# Antibody substitutions against 7,8-dihydroneopterin aldolase

Target, bacterial 7,8-dihydroneopterin aldolase: MDKILLNNMCFYGYHGVLPEETKLGQKFFIDMEIFLDLEAAGRTDDIAKSISYAEVFEIVKEVTQGEPYQLIEALAHGIAKRVLSTYNSIDSVLVRVKKPEAPVPGSYDYFGVEIVRRQNG

Starting antibody Fv, with heavy (HC) and light (LC) chains each numbered sequentially: VH: EVTLKESGPALVKPTQTLTLTCTFSGFSLATSKGEYGWIRQPPGKALEWLANILFFNTKVYNPSLKNRLTISKDTSKNQVVLTMTNMDPVDTATYYCARIENLQKFVWGQGTMVTVSS VL: DIQMTQSPSSLSASVGDRVTITCLASEDLVNWLAWYQQKPGKAPKLLIYAARKLQSGVPSRFSGSGSGTDYTLTISSLQPEDFATYYCQQSLYLQWTFGGGTKVEIK

Backbone model:
């Protein structure tokens, strides 16, 4: 299945349960893969047959910078749900939320979650 | 302060096309991100959503009315425009424009009453 | 298409009463739910957004609760000016769906 890529979108947020997360905040990095049929858009050069990644970026930004979630699983779910609910042509989305600055002592690149959600019915 | 004002005819005859305009003040439609839409309310009845347009022109219409509705933005006039064809007396309602700020907060216009009668 | 079921459709209550209005969605709204108050001849007024956040200038006797598919508006001590119709509304989808409304009448 064809896909649109939005990789490594960086937003400052307050998601989490610990005081250093909810009061001080941290950077969150979002990856998204949007699975849909892009053949008609490619054949016709018709923007109406595709999805604007600029519009999707703003949606992801607004969800990530909106009301905080306790769990990044819930943030990822909220992002996926909003994108799927906006564009009925999408088959499924993959959302990855990365926390490179999680308040866990040690050396690592990031902790995160990756979810896949399908279009409702 | 952001304000929205609906304008259009107060009286429309059956079969005519209604054009409603929502004029924004306090921000620029050309540069502001947002979601804009139209809602109506027949006298004594519940609110009914009509159409939405996003900043990058994704459009969604109420399925029961979609063949009659067109929504567009005119950034040069700072306006969102709704056109509704083949008006009927059952379409008599107060028509509101609205904007979602930050995906969560609605800002409504004052509404404009449209009466459809011969 | 999200179905929004609001109950009750009307109620009568006395000043000082606790009033509860419910809104059921056909699917998870992820807290993208708002509550409005509407008086005759006026545009709807936003009371609660994000399921539980009180809009600026709205009295603290109004509160929102719930999650998932089940949401509630509570008026802790009904006042004479609270006579109105109340609507829930989802904004998760671009197809904004409203509940059918609850008319609150003062006894």
């Amino acid at each position: 299945m064809d896909k649109i890529l939005l990789n490594n979108m960086c937003f400052y947020g307050y998601h989490g349960v610990l005081p250093e997360e909810t009061k001080l905040g941290q950077k969150f990095f979002i990856d998204m893969e949007i699975f849909l049929d892009l053949e008609a858009a490619g054949r016709t050069d018709d923007i109406a047959k595709s999805i604007s990644y600029a519009e999707v970026f703003e949606i992801v930004k607004e969800v990530t910078q909106g009301e905080p979630y306790q769990l990044i699983e819930a943030l990822a779910h909220g992002i996926a749900k909003r994108v799927l609910s906006t564009y009925n042509s999408i088959d499924s989305v993959l959302v990855r939320v990365k926390k490179p600055e999680a308040p866990v002592p040690g050396s690592y690149d990031y902790f995160g979650v990756e979810i896949v959600r399908r279009q409702n019915g | 302060e952001v304000t929205l004002k609906e304008s259009g005819p107060a009286l429309v005859k059956p079969t005519q096309t209604l054009t409603l305009t929502c004029t924004f003040s306090g921000f620029s439609l050309a540069t502001s991100k947002g979601e804009y839409g139209w809602i109506r309310q027949p006298p004594g009845k519940a609110l009914e959503w009509l159409a939405n347009i996003l900043f990058f022109n994704t459009k969604v219409y109420n399925p029961s009315l979609k063949n009659r509705l067109t929504i567009s933005k005119d950034t040069s006039k700072n306006q969102v425009v709704l056109t509704m064809t083949n008006m009927d007396p059952v379409d008599t309602a107060t028509y509101y424009c609205a904007r979602i700020e930050n995906l969560q907060k609605f800002v409504w216009g004052q509404g404009t009453m449209v009466t459809v009668s011969s | 298409d999200i179905q929004m079921t609001q109950s009750p459709s009307s109620l009568s209550a006395s000043v000082g009463d606790r009033v509860t209005i419910t809104c059921l969605a056909s699917e998870d709204l992820v807290n993208w739910l708002a509550w409005y108050q509407q008086k005759p001849g006026k545009a709807p007024k936003l009371l609660i957004y994000a399921a539980r956040k009180l809009q600026s200038g709205v009295p603290s006797r109004f509160s929102g609760s719930g999650s998932g598919t089940d949401y509630t508006l509570t008026i802790s001590s009904l006042q004479p000016e609270d006579f109105a119709t109340y609507y829930c509304q989802q904004s998760l989808y671009l197809q904004w769906t409203f509940g059918g409304g609850t008319k609150v009448e003062i006894k």

Every structure and outcome here is a computed prediction, with no lab measurement behind it.

## HC Q to Y at position 104, LC V to T at position 30

Problem: Where does this candidate stand relative to the starting design?

Solution: Far behind in predicted binding, so the start is kept. HC Q104 only grazes target G66 and E67, while LC V30 rests against target Y69. Tyrosine adds bulk and threonine makes a nonpolar contact more polar. Either could be responsible, since the candidate has no reliable pose.

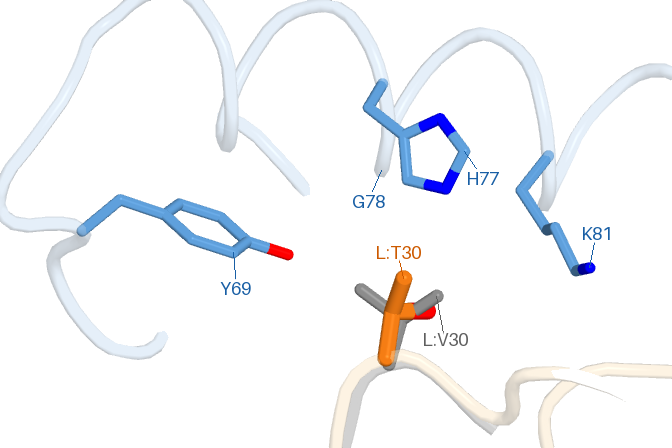
LC V to T at position 30, with the old side chain gray, the new one orange and target Y69, H77, G78 and K81 blue. Throughout, dashed lines are the polar contacts of just the one model drawn; the discussion ignores those that don't recur across predictions.

## HC F to D at position 56, HC L to I at position 103

Problem: In which direction does this pair shift affinity?

Solution: Sharply downward, by prediction. Beforehand, HC F56 lies against target A54 and E55, and HC L103 against target E62 and V63. Aspartate may be repelled by target E55, or isoleucine's branching may fit poorly. The new complex is too uncertain to say.

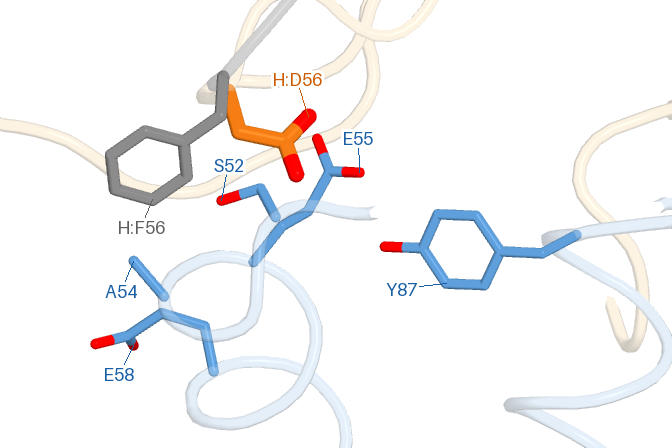
HC F to D at position 56, laid onto the earlier design's pose, with target S52, A54, E55, E58 and Y87.

## HC Q to L at position 104, LC L to Y at position 94

Problem: Do these substitutions weaken the interaction?

Solution: Yes, the predicted interaction weakens greatly. LC L94 contacts target T86, where a tyrosine ring might be too large. However, HC Q104 also loses its amide, and there is no dependable pose to separate the effects.

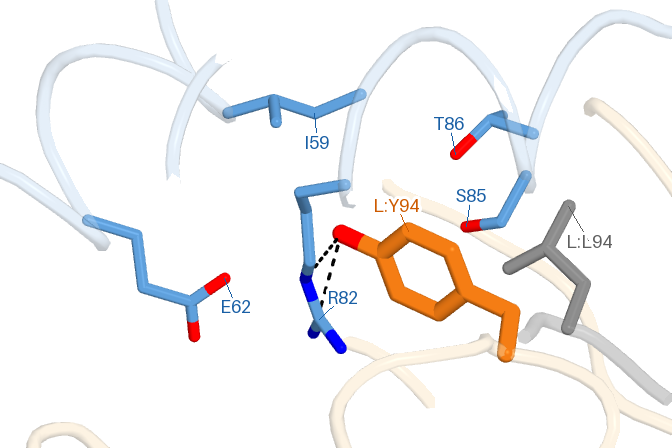
LC L to Y at position 94, with target I59, E62, R82, S85 and T86.

## HC F to S at position 56, HC L to I at position 103

Problem: What verdict would you give this pair?

Solution: Very unfavourable; predicted binding plunges and the placement becomes uncertain. Serine removes the ring beside target A54 and E55 without adding charge, so repulsion cannot explain both this and the aspartate candidate. Their shared HC I103 is a suspect, as is the short side chain at HC 56.

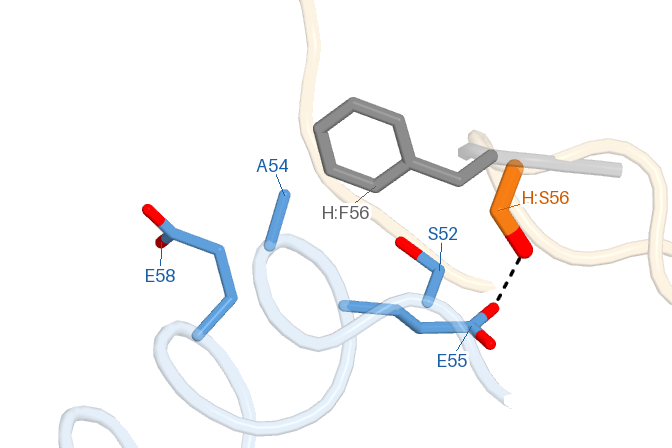
HC F to S at position 56, with target S52, A54, E55 and E58.

## HC L to G at position 54, HC F to I at position 56

Problem: How should this candidate rank against the best design so far?

Solution: Far below it in modelled binding, with no trustworthy pose. Both original residues lean on target E55. Glycine removes a side chain and may loosen the loop, while isoleucine reshapes the neighbouring contact.

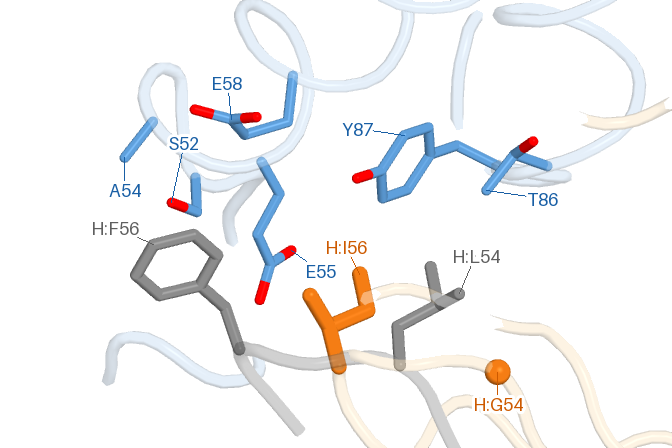
HC L to G at position 54 and F to I at position 56, with target S52, A54, E55, E58, T86 and Y87.

## HC K to Y at position 33, LC L to W at position 92

Problem: Would you call the result a stronger or weaker binder?

Solution: Much weaker, as computed. HC K33 sits against target E58, and LC L92 against target K81 and R82. The candidate cannot be placed reliably, but losing a positive charge beside glutamate and crowding the leucine's site are both plausible costs.

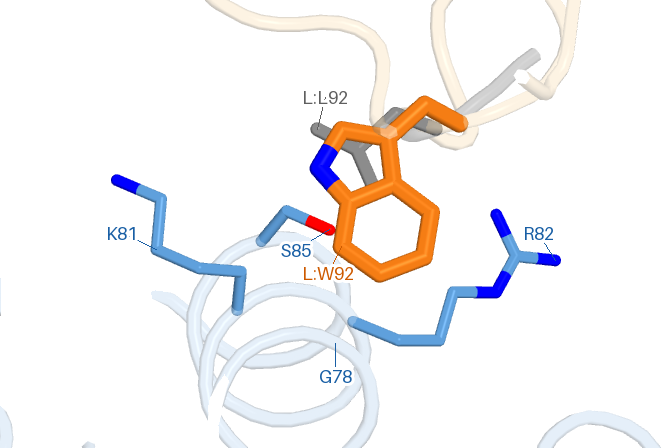
LC L to W at position 92, with target G78, K81, R82 and S85.

## HC T to Y at position 58

Problem: Where does this candidate stand relative to the best design so far?

Solution: Far behind in predicted binding. HC T58 hydrogen-bonds to target E55, and no convincing pose remains with tyrosine. Both residues carry a hydroxyl, but tyrosine holds it much farther out, probably beyond where this bond can form.

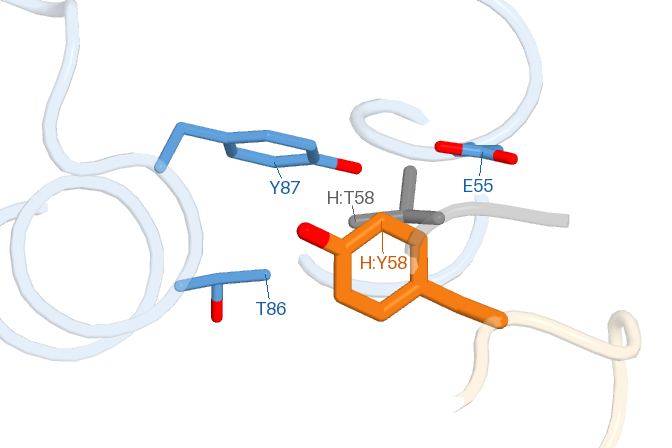
HC T to Y at position 58, with target E55, T86 and Y87.

## HC K to R at position 33, LC A to R at position 50

Problem: Which way does this pair move affinity?

Solution: Downward; predicted affinity drops steeply. HC K33 meets target E58, and LC A50 just brushes target E67. Arginines look complementary to these glutamates, yet the complex becomes uncertain. Their bulk at either site may outweigh the attraction.

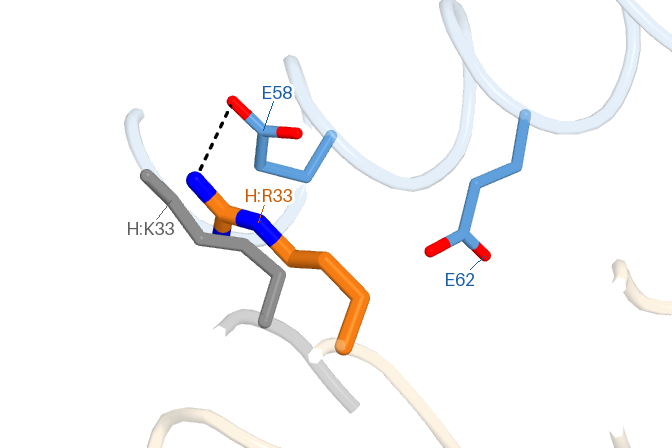
HC K to R at position 33, with target E58 and E62.

## HC L to F at position 103, LC Q to E at position 55

Problem: Do these substitutions weaken the interaction?

Solution: No, the predicted interaction is essentially unaffected, and neither is kept. HC F103 retains leucine's contact with target E62 but loses that with V63. LC 55 makes no lasting target contact as either residue, so HC 103 seems to tolerate a ring.

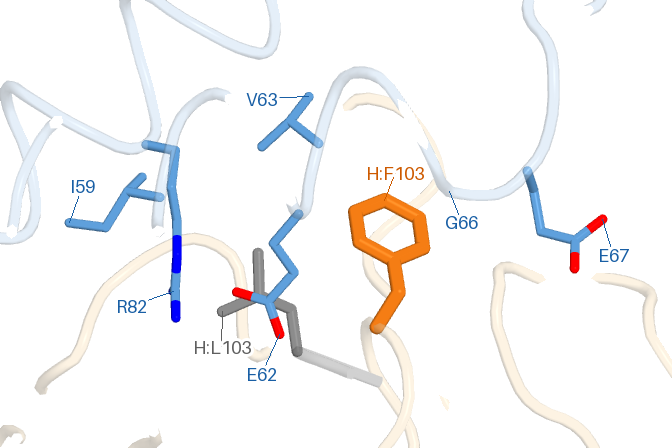
HC L to F at position 103, with target I59, E62, V63, G66, E67 and R82.

## HC K to N at position 33, LC L to F at position 92

Problem: What verdict does this candidate earn?

Solution: Strongly unfavourable for predicted binding, so the start remains the best design so far. Again the positive charge beside target E58 goes, a ring replaces the leucine against target K81 and R82, and no reliable pose emerges. Neither substitution can be blamed separately.

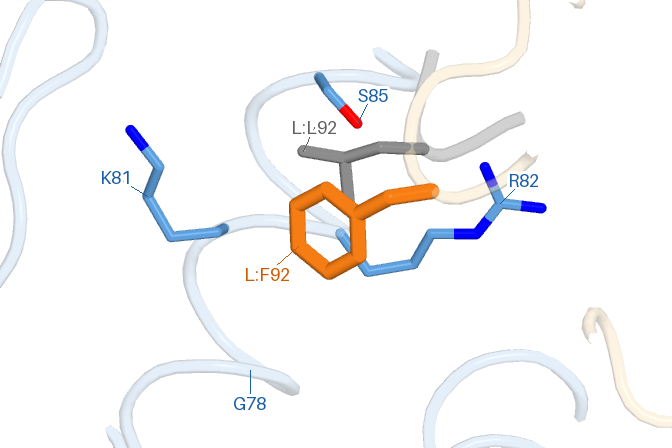
LC L to F at position 92, with target G78, K81, R82 and S85.

## HC F to Q at position 56

Problem: Would this substitution give a stronger or weaker binder?

Solution: A much stronger one, by prediction, and it is carried forward. HC Q56 keeps the packing and backbone hydrogen bond with target E55, and now touches and hydrogen-bonds to target S52. HC F55 settles against target A54 and E55, and HC N57 gains a backbone hydrogen bond to that glutamate.

A long, neutral amide seems to suit this polar patch and help seat the loop. That apparently outweighs the loss of LC D28's hydrogen bond to target H77 and LC L92's backbone bonds to target R82 and S85.

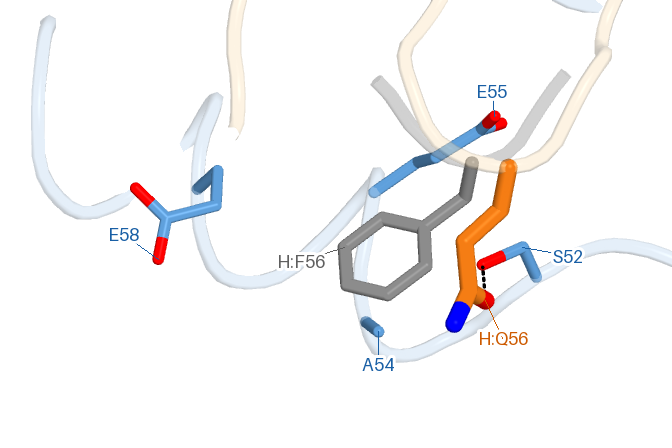
HC F to Q at position 56, with target S52, A54, E55 and E58.

## LC V to L at position 30, LC W to F at position 96

Problem: Where does this candidate stand against the best design so far?

Solution: Ahead in predicted binding, and both substitutions stay. LC L30 keeps valine's contact with target Y69 and also reaches H77. LC F96 rests against target R82, whereas tryptophan has no consistent contact. Longer reach and a better-fitting ring may each contribute.

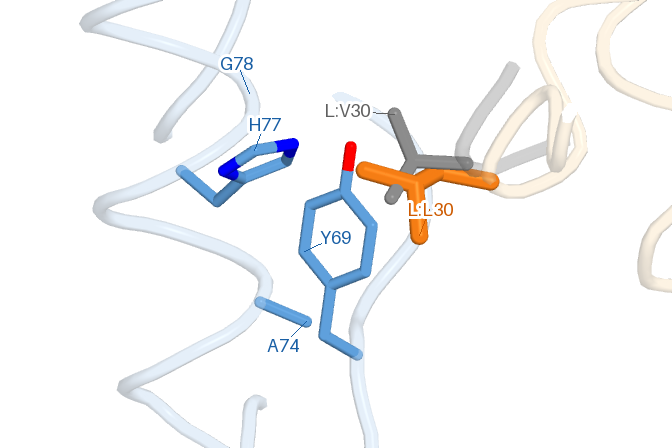
LC V to L at position 30, with target Y69, A74, H77 and G78.

## HC N to R at position 102

Problem: In which direction does this substitution shift affinity?

Solution: Downward; predicted affinity drops, so asparagine stays. HC N102 hydrogen-bonds to target E62, which arginine scarcely meets despite its opposite charge. HC L103 and Q104 gain hydrogen bonds to that glutamate, but HC L103 loses its packing with target I59 and its backbone bond to target R82. The longer side chain probably displaces the loop.

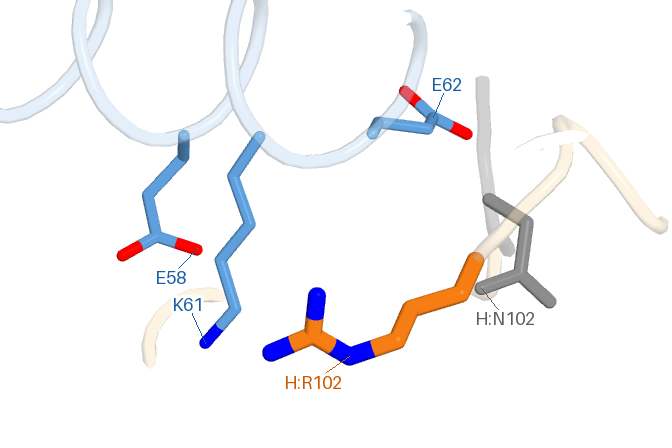
HC N to R at position 102, with target E58, K61 and E62.

## HC L to D at position 54, LC K to N at position 53

Problem: Does this pair weaken the interaction?

Solution: Yes, severely in the prediction, and it is dropped. HC L54 lies against target E55, and LC K53 against target E67. Adding a negative charge and removing a positive one probably both suit these acidic sites poorly, though no dependable pose confirms it.

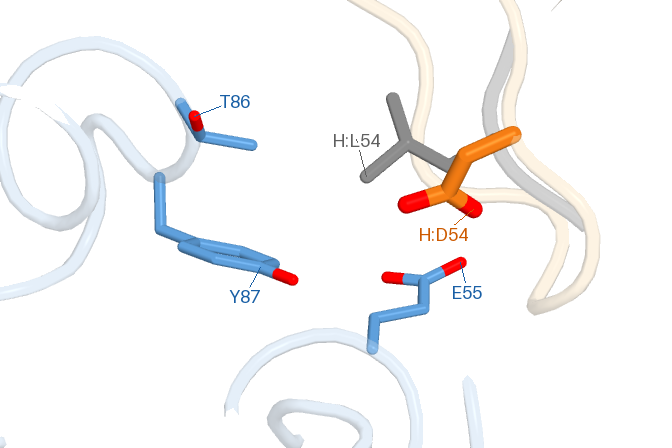
HC L to D at position 54, laid onto the earlier design's pose, with target E55, T86 and Y87.

## LC Y to E at position 93, LC Q to P at position 95

Problem: What verdict would you give these substitutions?

Solution: Favourable; predicted binding rises, and both are kept. LC Y93's packing against target K81 and S85 gives way to a salt bridge between LC E93 and target K81, which LC E27 now also bridges. LC P95 has no steady contact, losing glutamine's hydrogen bond to the backbone of target S85, and LC L94 leaves target T86. Charge pairing plausibly repays these losses, though proline may also help by stiffening the loop.

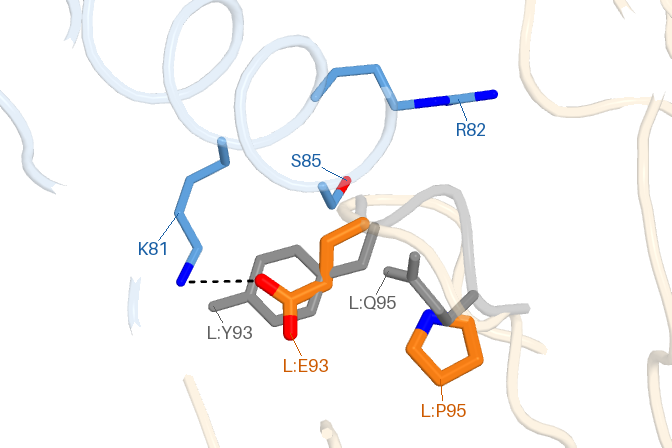
LC Y to E at position 93 and Q to P at position 95, with target K81, R82 and S85.

## The resulting design

The best design overall carries HC Q56 with LC L30, E93, P95 and F96. It is predicted to bind far better than the start, with a confidently modelled interface.

Final sequence: VH: EVTLKESGPALVKPTQTLTLTCTFSGFSLATSKGEYGWIRQPPGKALEWLANILFQNTKVYNPSLKNRLTISKDTSKNQVVLTMTNMDPVDTATYYCARIENLQKFVWGQGTMVTVSS VL: DIQMTQSPSSLSASVGDRVTITCLASEDLLNWLAWYQQKPGKAPKLLIYAARKLQSGVPSRFSGSGSGTDYTLTISSLQPEDFATYYCQQSLELPFTFGGGTKVEIK

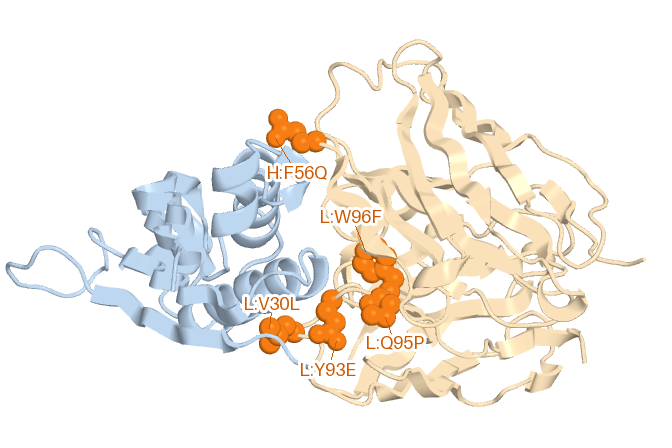
The whole final complex, with the target pale blue, the binder pale orange and side chains that differ from the start as orange spheres.

## What this target wants from a binder

Along the target's acidic stretch, the predictions favour well-sized, neutral hydrogen-bonding residues: HC Q56 for target S52, HC T58 for target E55 and HC N102 for target E62. Hydrophobic HC L54, F55 and L103 supply packing, while HC K33 and LC K53 pair with target E58 and E67 respectively.

At the target's basic residues, they favour acidic partners: LC E27 and E93 for target K81, and HC E35 for target R82. LC L92, L94 and F96 provide nonpolar surface around these pairs, and LC L30 and W32 engage target Y69.

The predictions argue most directly against tyrosine at HC 58 and arginine at HC 102, so an opposite charge alone is not enough. Paired substitutions also caution, less certainly, against aspartate near target E55, replacing either lysine, aromatic rings at LC 92 or 94, isoleucine at HC 103 and hydrophobic replacements for HC Q104.